Interviewer: A methionine in a loop marks this site on the target, a PilZ domain-containing protein from Sphingomonas. The binder is a nanobody, numbered sequentially along its chain.

The target is MDTHSFGSDRATGGDDDHRHQQRVPIVMRARLRDRHSNKYDVRLLDLSVTGFRAEAHYSLDAGQIVWLAIPGMQGLEATIAWRHGLEIGCSFRQPLYPPVLEHIVKTLGH

The starting nanobody is EVQLLESGGGEVQPGGSLRLSCAASGFTFSKADMSWYRQAPGKQREWVSTIFILGGTVYAESVKGRFTISRDNAKNTLYLQMSSLRAEDTAVYYCAASYDPDWTDDEDGWWGTQYWGQGTLVTVKP

The predicted pose of the binder on its target:
Amino acid sequence: MDTHSFGSDRATGGDDDHRHQQRVPIVMRARLRDRHSNKYDVRLLDLSVTGFRAEAHYSLDAGQIVWLAIPGMQGLEATIAWRHGLEIGCSFRQPLYPPVLEHIVKTLGH
Amino acid sequence: EVQLLESGGGEVQPGGSLRLSCAASGFTFSKADMSWYRQAPGKQREWVSTIFILGGTVYAESVKGRFTISRDNAKNTLYLQMSSLRAEDTAVYYCAASYDPDWTDDEDGWWGTQYWGQGTLVTVKP
Repeated sequence: MDTHSFGSDRATGGDDDHRHQQRVPIVMRARLRDRHSNKYDVRLLDLSVTGFRAEAHYSLDAGQIVWLAIPGMQGLEATIAWRHGLEIGCSFRQPLYPPVLEHIVKTLGH
Repeated sequence: EVQLLESGGGEVQPGGSLRLSCAASGFTFSKADMSWYRQAPGKQREWVSTIFILGGTVYAESVKGRFTISRDNAKNTLYLQMSSLRAEDTAVYYCAASYDPDWTDDEDGWWGTQYWGQGTLVTVKP
């Protein structure tokens, strides 16, 4: 029985087989902004319609609201859902439409 | 005050074309992501297309290849060119703007508070 998780119980129920929860692995530099316009250079690790994971060397804690900066579009609001060491998991306020996710992946992948 | 005023709706035959316009004022148009949505009678509002600040475009699958979103930042105007129209395209079409004026205090105004027009009706005859 090989189960890999983040150590704390953040597992959701298993009734959501039609949700678009594909994660796209992206290892690249990105920028977060907080509500006071402080900017944080982070390393984006993956991205999905519901959120993203990033490596952050700053004091960013669960519960904080941040905006993911994407070149050529408005920032995407997210809440930091968890922090484990230098890694943070963030949830978008609203799920992205899949074509929007595809656009972001294309933009950031270059 | 933000205002979005749609125009260009009307009746059209199947296979026909229409161009919708959305005149914008009260914000920096060139710094906003602009979208079209539509709502058919008795249905939930659905996203149609978005054009981003630097001109990238994305489309719902149901309209891809038939509709073209564009913007003219000098005229503060958003467009939707619709072609090959079908009966299922009959709806009220809404212009929407997502704009962040680099504020730090108004959390409510950004997420979930897109600015909306009043809509323009497109009817594709049977």

How are its mutants judged?

Designer: Each is compared with the parent sequence, the best design so far. All structures and binding changes are computed, with no measurement to confirm them.

Interviewer: Binder Phe52 in CDR2 rests against target Met73, Val100 and His103, while Trp111 in CDR3 grazes target Glu77 and Arg93. Does the Phe52His, Trp111Gln mutant hold on more tightly?

Designer: Seemingly not; its predicted grip loosens. No reliable pose emerges. Lost hydrophobic packing is plausible, but either substitution could be responsible.

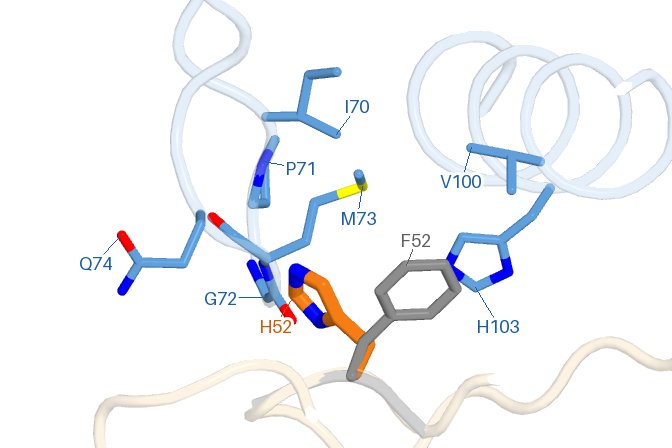
Phe52His near target Met73, Val100 and His103, with the old side chain gray, the new one orange and target residues blue. The close-ups each come from a single predicted structure, whose polar contacts are dashed; some don't hold up in repeat predictions, and the text doesn't count them.

Interviewer: Binder Leu54 in CDR2 lies against target Gly72, their backbones hydrogen-bonded. Is Leu54Arg tolerated without loss of affinity?

Designer: No, predicted affinity is lost, and the binder's placement becomes uncertain. A long, charged side chain may suit this loop poorly.

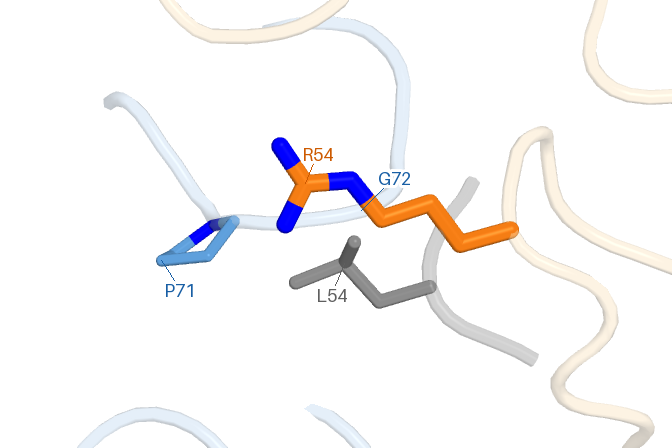
Leu54Arg beside target Pro71 and Gly72.

Interviewer: Binder Trp110 in CDR3 only brushes target Gln74. Is binding lower or higher after Trp110Gly?

Designer: Higher, by prediction, so this becomes the parent sequence. The binder shifts, and its Gly110 forms a backbone hydrogen bond with target Gly75, though its Glu107 loses a salt bridge to target Arg35. Removing bulk probably lets the backbones approach.

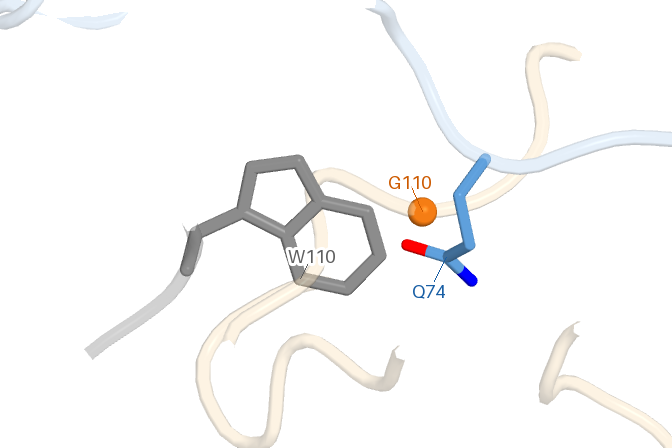
Trp110Gly near target Gln74.

Interviewer: Binder Phe52 has its three partners, Gly56 in CDR2 skims target His103, and Asp105 in CDR3 has no lasting contact. Are Phe52Thr, Gly56Tyr and Asp105Glu together likely to make it stickier?

Designer: No, it is predicted to be far less sticky. In a shifted pose, Thr52 keeps only target Met73, Tyr56 meets target His103, and Glu105 stays free. Lost packing at 52 or crowding at 56 may outweigh contacts gained elsewhere.

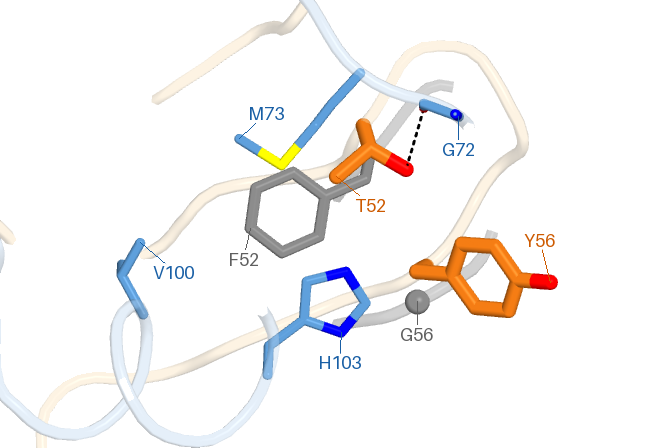
Phe52Thr and Gly56Tyr near target Met73, Val100 and His103.

Interviewer: Binder Trp103 in CDR3 has no stable partner on the target. Good or bad for binding: Trp103Leu?

Designer: Neither, in the prediction, so the parent sequence stays. Leucine finds no partner either, which may explain the tie.

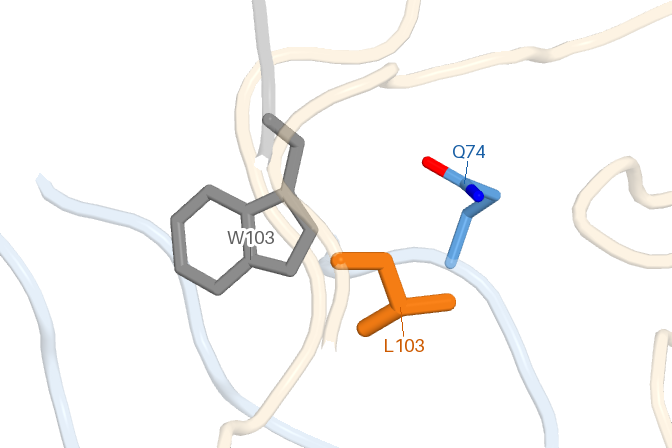
Trp103Leu near target Gln74.

Interviewer: Binder Gly110 bonds to the backbone of target Gly75. Does the Gly110Phe mutant grip more tightly?

Designer: Seemingly not; its modelled grip loosens. The binder moves, that bond disappears, and its Trp111 comes away from target Arg33. Again, a large ring seems to obstruct close approach.

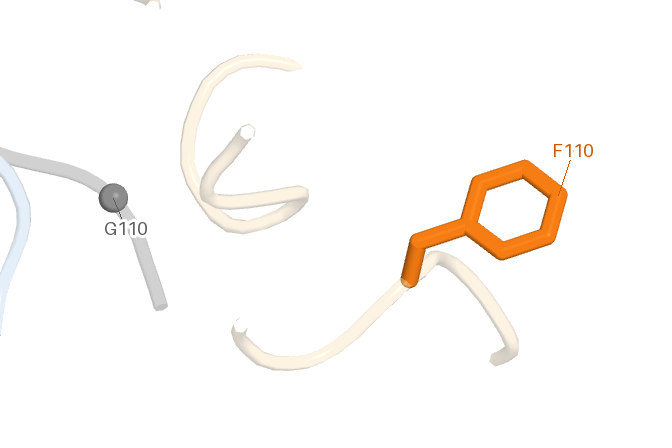
Gly110Phe, with no target residue near enough to draw.

Interviewer: Back to the binder's unpartnered Trp103. Is Trp103Tyr tolerated?

Designer: Yes, and predicted affinity even improves, so it is carried forward. Tyrosine makes no lasting contact itself, but the backbone of binder Gly109 gains a hydrogen bond to target Arg33. The benefit may come indirectly, through the shape of CDR3.

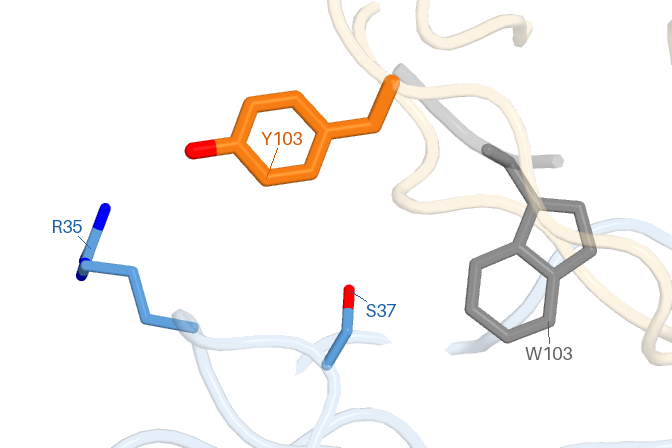
Trp103Tyr near target Arg35 and Ser37.

Interviewer: Binder Gly56 just reaches target His103. Is binding lower or higher after Gly56Trp alone?

Designer: Much lower, as computed, although tryptophan presses against that histidine and binder Trp116 picks up target Met1. Added contacts don't explain the loss. The CDR2 turn may need glycine's small size or its unusual backbone angles.

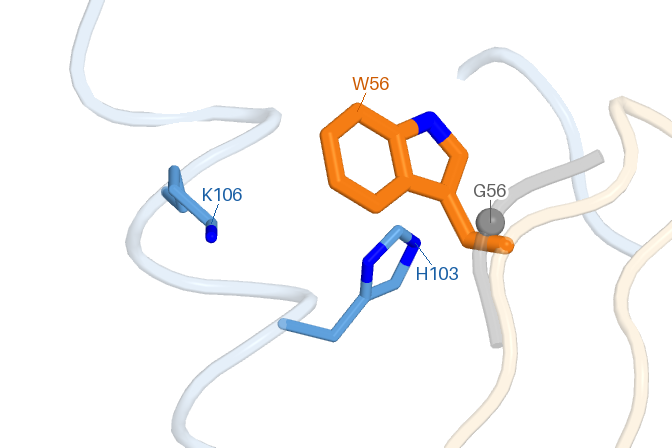
Gly56Trp beside target His103 and Lys106.

Interviewer: Besides Gly56 near that histidine, binder Tyr59 grazes target Pro99, and Gly109 bonds to target Arg33. Are Gly56Asn, Tyr59Glu and Gly109Trp likely to make it stickier?

Designer: No, it is expected to be far less sticky. Asn56 leans on target His103, Glu59 still grazes the proline, and Trp109 trades the hydrogen bond for packing against target Trp67. Losing Gly56 is a likely contributor, though this mutant cannot separate the three.

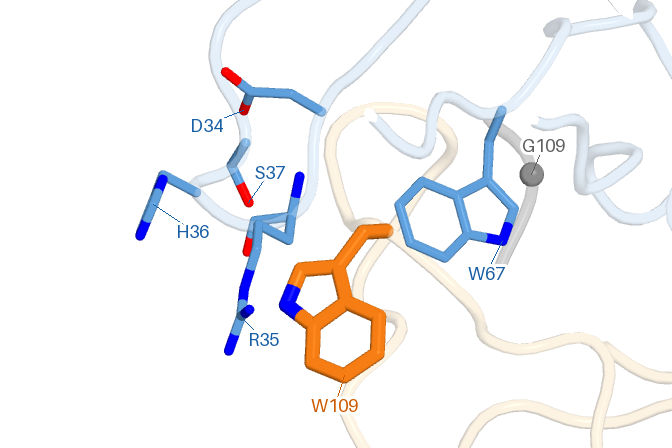
Gly109Trp near target Arg35, His36 and Trp67.

Interviewer: Binder Leu54 still has its packing and backbone bond with target Gly72. Good or bad: Leu54Gln?

Designer: Bad for predicted binding. Both contacts survive, but the pose changes and binder Gly109 loses its bond to target Arg33. Together with the arginine mutant, this suggests that position 54 prefers a nonpolar side chain.

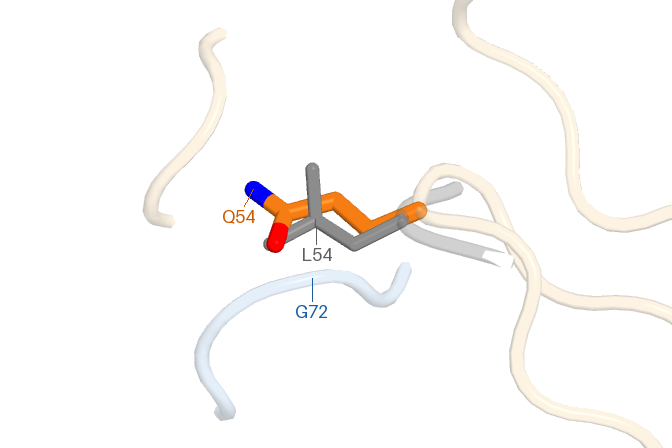
Leu54Gln beside target Gly72.

Interviewer: In CDR3, Glu107 brushes target Arg33 and Lys39. Trp111 lies against target Arg33 and Trp67, with a backbone hydrogen bond to the latter, and Gly112's backbone bonds to target Gln74. Does the Glu107Gly, Trp111Pro, Gly112Ala mutant hold on more tightly?

Designer: Seemingly yes, by prediction, and all three enter the parent sequence. Gly107 skims the target loop around Met73, Pro111 keeps packing against target Trp67, and Ala112 only brushes target Gln74. Binder Tyr103 gains a bond to target Gly72's backbone, while binder Gly109 loses its own to target Arg33. Flexible glycine and rigid proline may reshape CDR3 favorably, but no single substitution can take the credit.

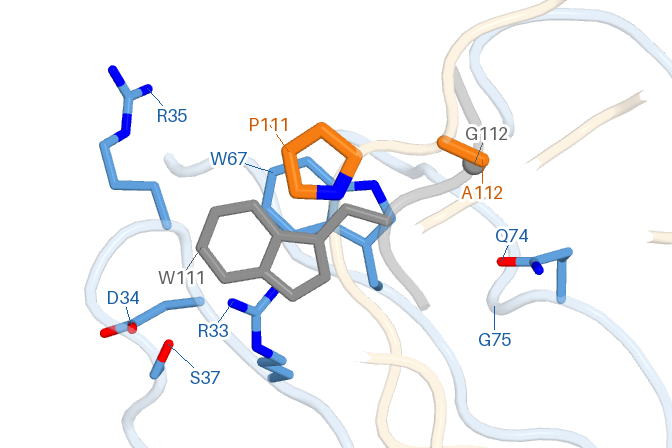
Trp111Pro and Gly112Ala near target Arg33, Trp67 and Gln74.

Interviewer: Binder Gly110 now only grazes target Arg33 and Trp67. Is Gly110Glu tolerated?

Designer: No, modelled affinity is lost. The binder shifts, and glutamate hardly engages target Arg33 despite their opposite charges, although binder Gly109 regains its bond there. The loop seems to need glycine's compactness or flexibility.

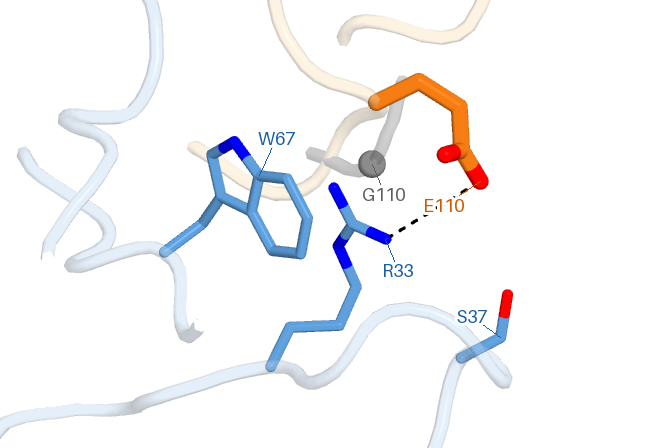
Gly110Glu near target Arg33, Ser37 and Trp67.

Interviewer: Binder Phe52 still sits against target Met73, Val100 and His103. Is binding lower or higher after Phe52Met?

Designer: Lower, in the prediction. Methionine keeps target Met73 and His103 and reaches Phe6, but loses Val100. A flat, hydrophobic ring probably fills this patch better than a flexible chain.

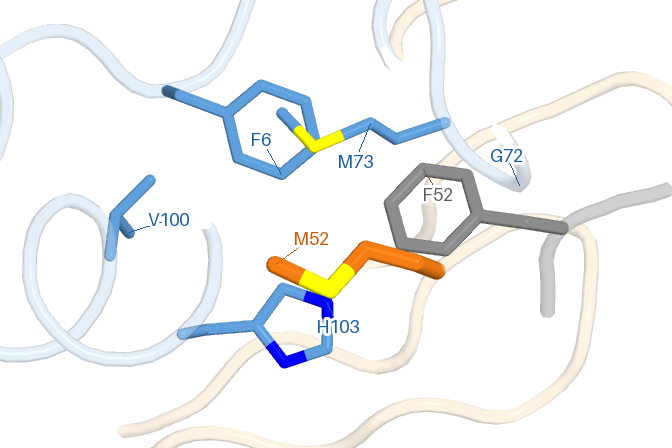
Phe52Met among target Phe6, Met73, Val100 and His103.

Interviewer: Binder Tyr59 lightly touches target Pro99, and Gly109 skims target Arg33, Trp67 and Gly75. Are Tyr59Arg and Gly109Ala likely to make it stickier?

Designer: No, predicted binding is about unchanged, and neither is kept. Ala109 settles against target Ala69, while binder Tyr103 loses its bond to target Gly72. Gain and loss may cancel.

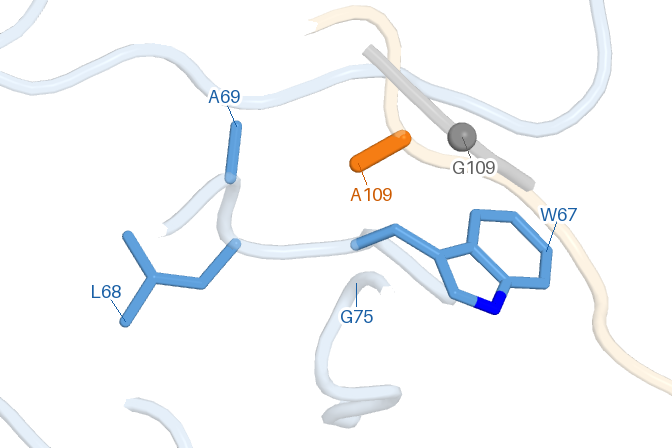
Gly109Ala near target Trp67, Ala69 and Gly75.

Interviewer: Binder Ile53 in CDR2 shares a backbone bond with target Gly72 and rests against Met73 and Gln74, while Gly110 brushes target Arg33 and Trp67. Good or bad: Ile53Leu with Gly110Phe?

Designer: Bad for computed binding. Leu53 contacts the same three residues without the bond, Phe110 meets target Arg33, and binder Tyr103 loses its bond to target Gly72. Gly110Phe is unfavorable alone in an earlier parent sequence, so leucine's share is unclear.

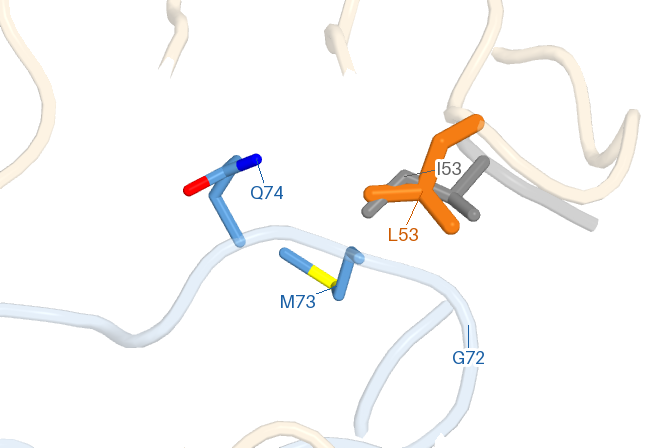
Ile53Leu beside target Gly72, Met73 and Gln74.

Interviewer: Binder Asp33 in CDR1, like Ile53, lies against target Met73 and Gln74, and it hydrogen-bonds to that glutamine's backbone. Does the Asp33Tyr, Ile53Leu mutant grip more tightly?

Designer: Seemingly not; its predicted grip loosens greatly, leaving no dependable pose. A bulky ring may disrupt the aspartate's bond, though leucine could contribute.

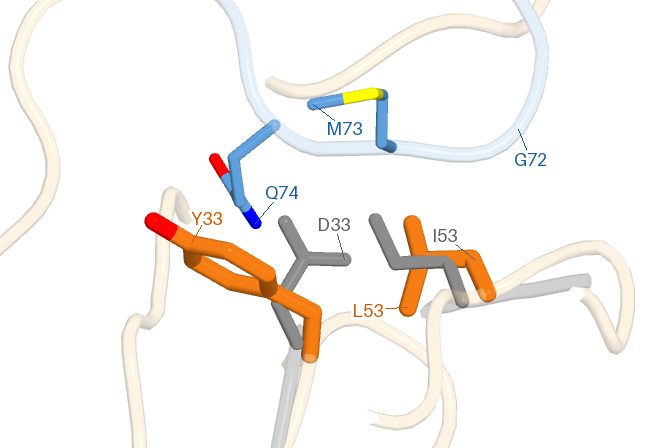
Asp33Tyr and Ile53Leu, overlaid on the parent's pose near target Gly72, Met73 and Gln74.

Interviewer: Binder Asp33 retains those contacts, and Asp100 in CDR3 grazes target Gln74. Are Asp33Glu and Asp100Ser tolerated together?

Designer: Yes, and predicted affinity even improves, so both are kept. Each retains its predecessor's contacts. Binder Ser98 gains a backbone bond to target Gln74, and binder Ile53 and Tyr103 close against target Gly72. Meanwhile, binder Leu54 loses its backbone bond, and binder Val58 leaves target Val100. The pair may seat the target loop more snugly, but their effects aren't separated.

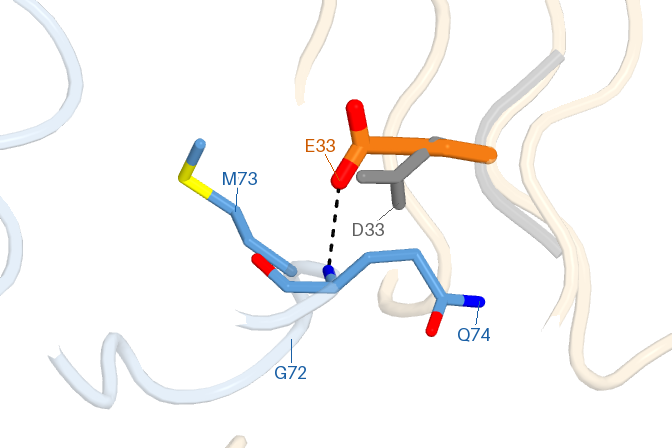
Asp33Glu beside target Gly72, Met73 and Gln74.

Interviewer: Which design ranks highest overall?

Designer: That one, carrying Asp33Glu, Asp100Ser, Trp103Tyr, Glu107Gly, Trp110Gly, Trp111Pro and Gly112Ala. It is predicted to bind far better than the start, with a confidently modelled interface.

Its sequence is EVQLLESGGGEVQPGGSLRLSCAASGFTFSKAEMSWYRQAPGKQREWVSTIFILGGTVYAESVKGRFTISRDNAKNTLYLQMSSLRAEDTAVYYCAASYSPDYTDDGDGGPATQYWGQGTLVTVKP

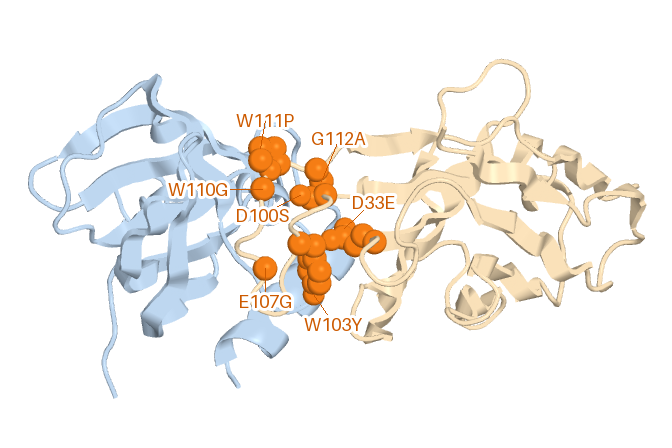
The whole final complex, with the target pale blue, the binder pale orange and side chains that differ from the start as orange spheres.

Interviewer: So what does this target want from a binder?

Designer: The predictions favor surrounding the target's Gly72 to Gln74 loop with hydrogen bonds, from the backbones of binder Lys31, Ile53, Ser98 and Asp105 and an acidic side chain at 33. They favor hydrophobic packing alongside: Phe52 against target Met73, Val100 and His103, Leu54 against target Gly72, and framework Trp47 with Val58 around target Pro99.

In CDR3, the favored design places Tyr103 and Ala112 on the target loop and Pro111 on target Trp67. Acidic side chains supply salt bridges, Asp102 to target Arg33 and Asp108 to target Arg31 and Lys39, though no mutant tests those two.

The predictions argue against replacing glycine at binder positions 56 or 110, giving up phenylalanine at 52, making 54 polar and, less certainly, putting a bulky ring at 33.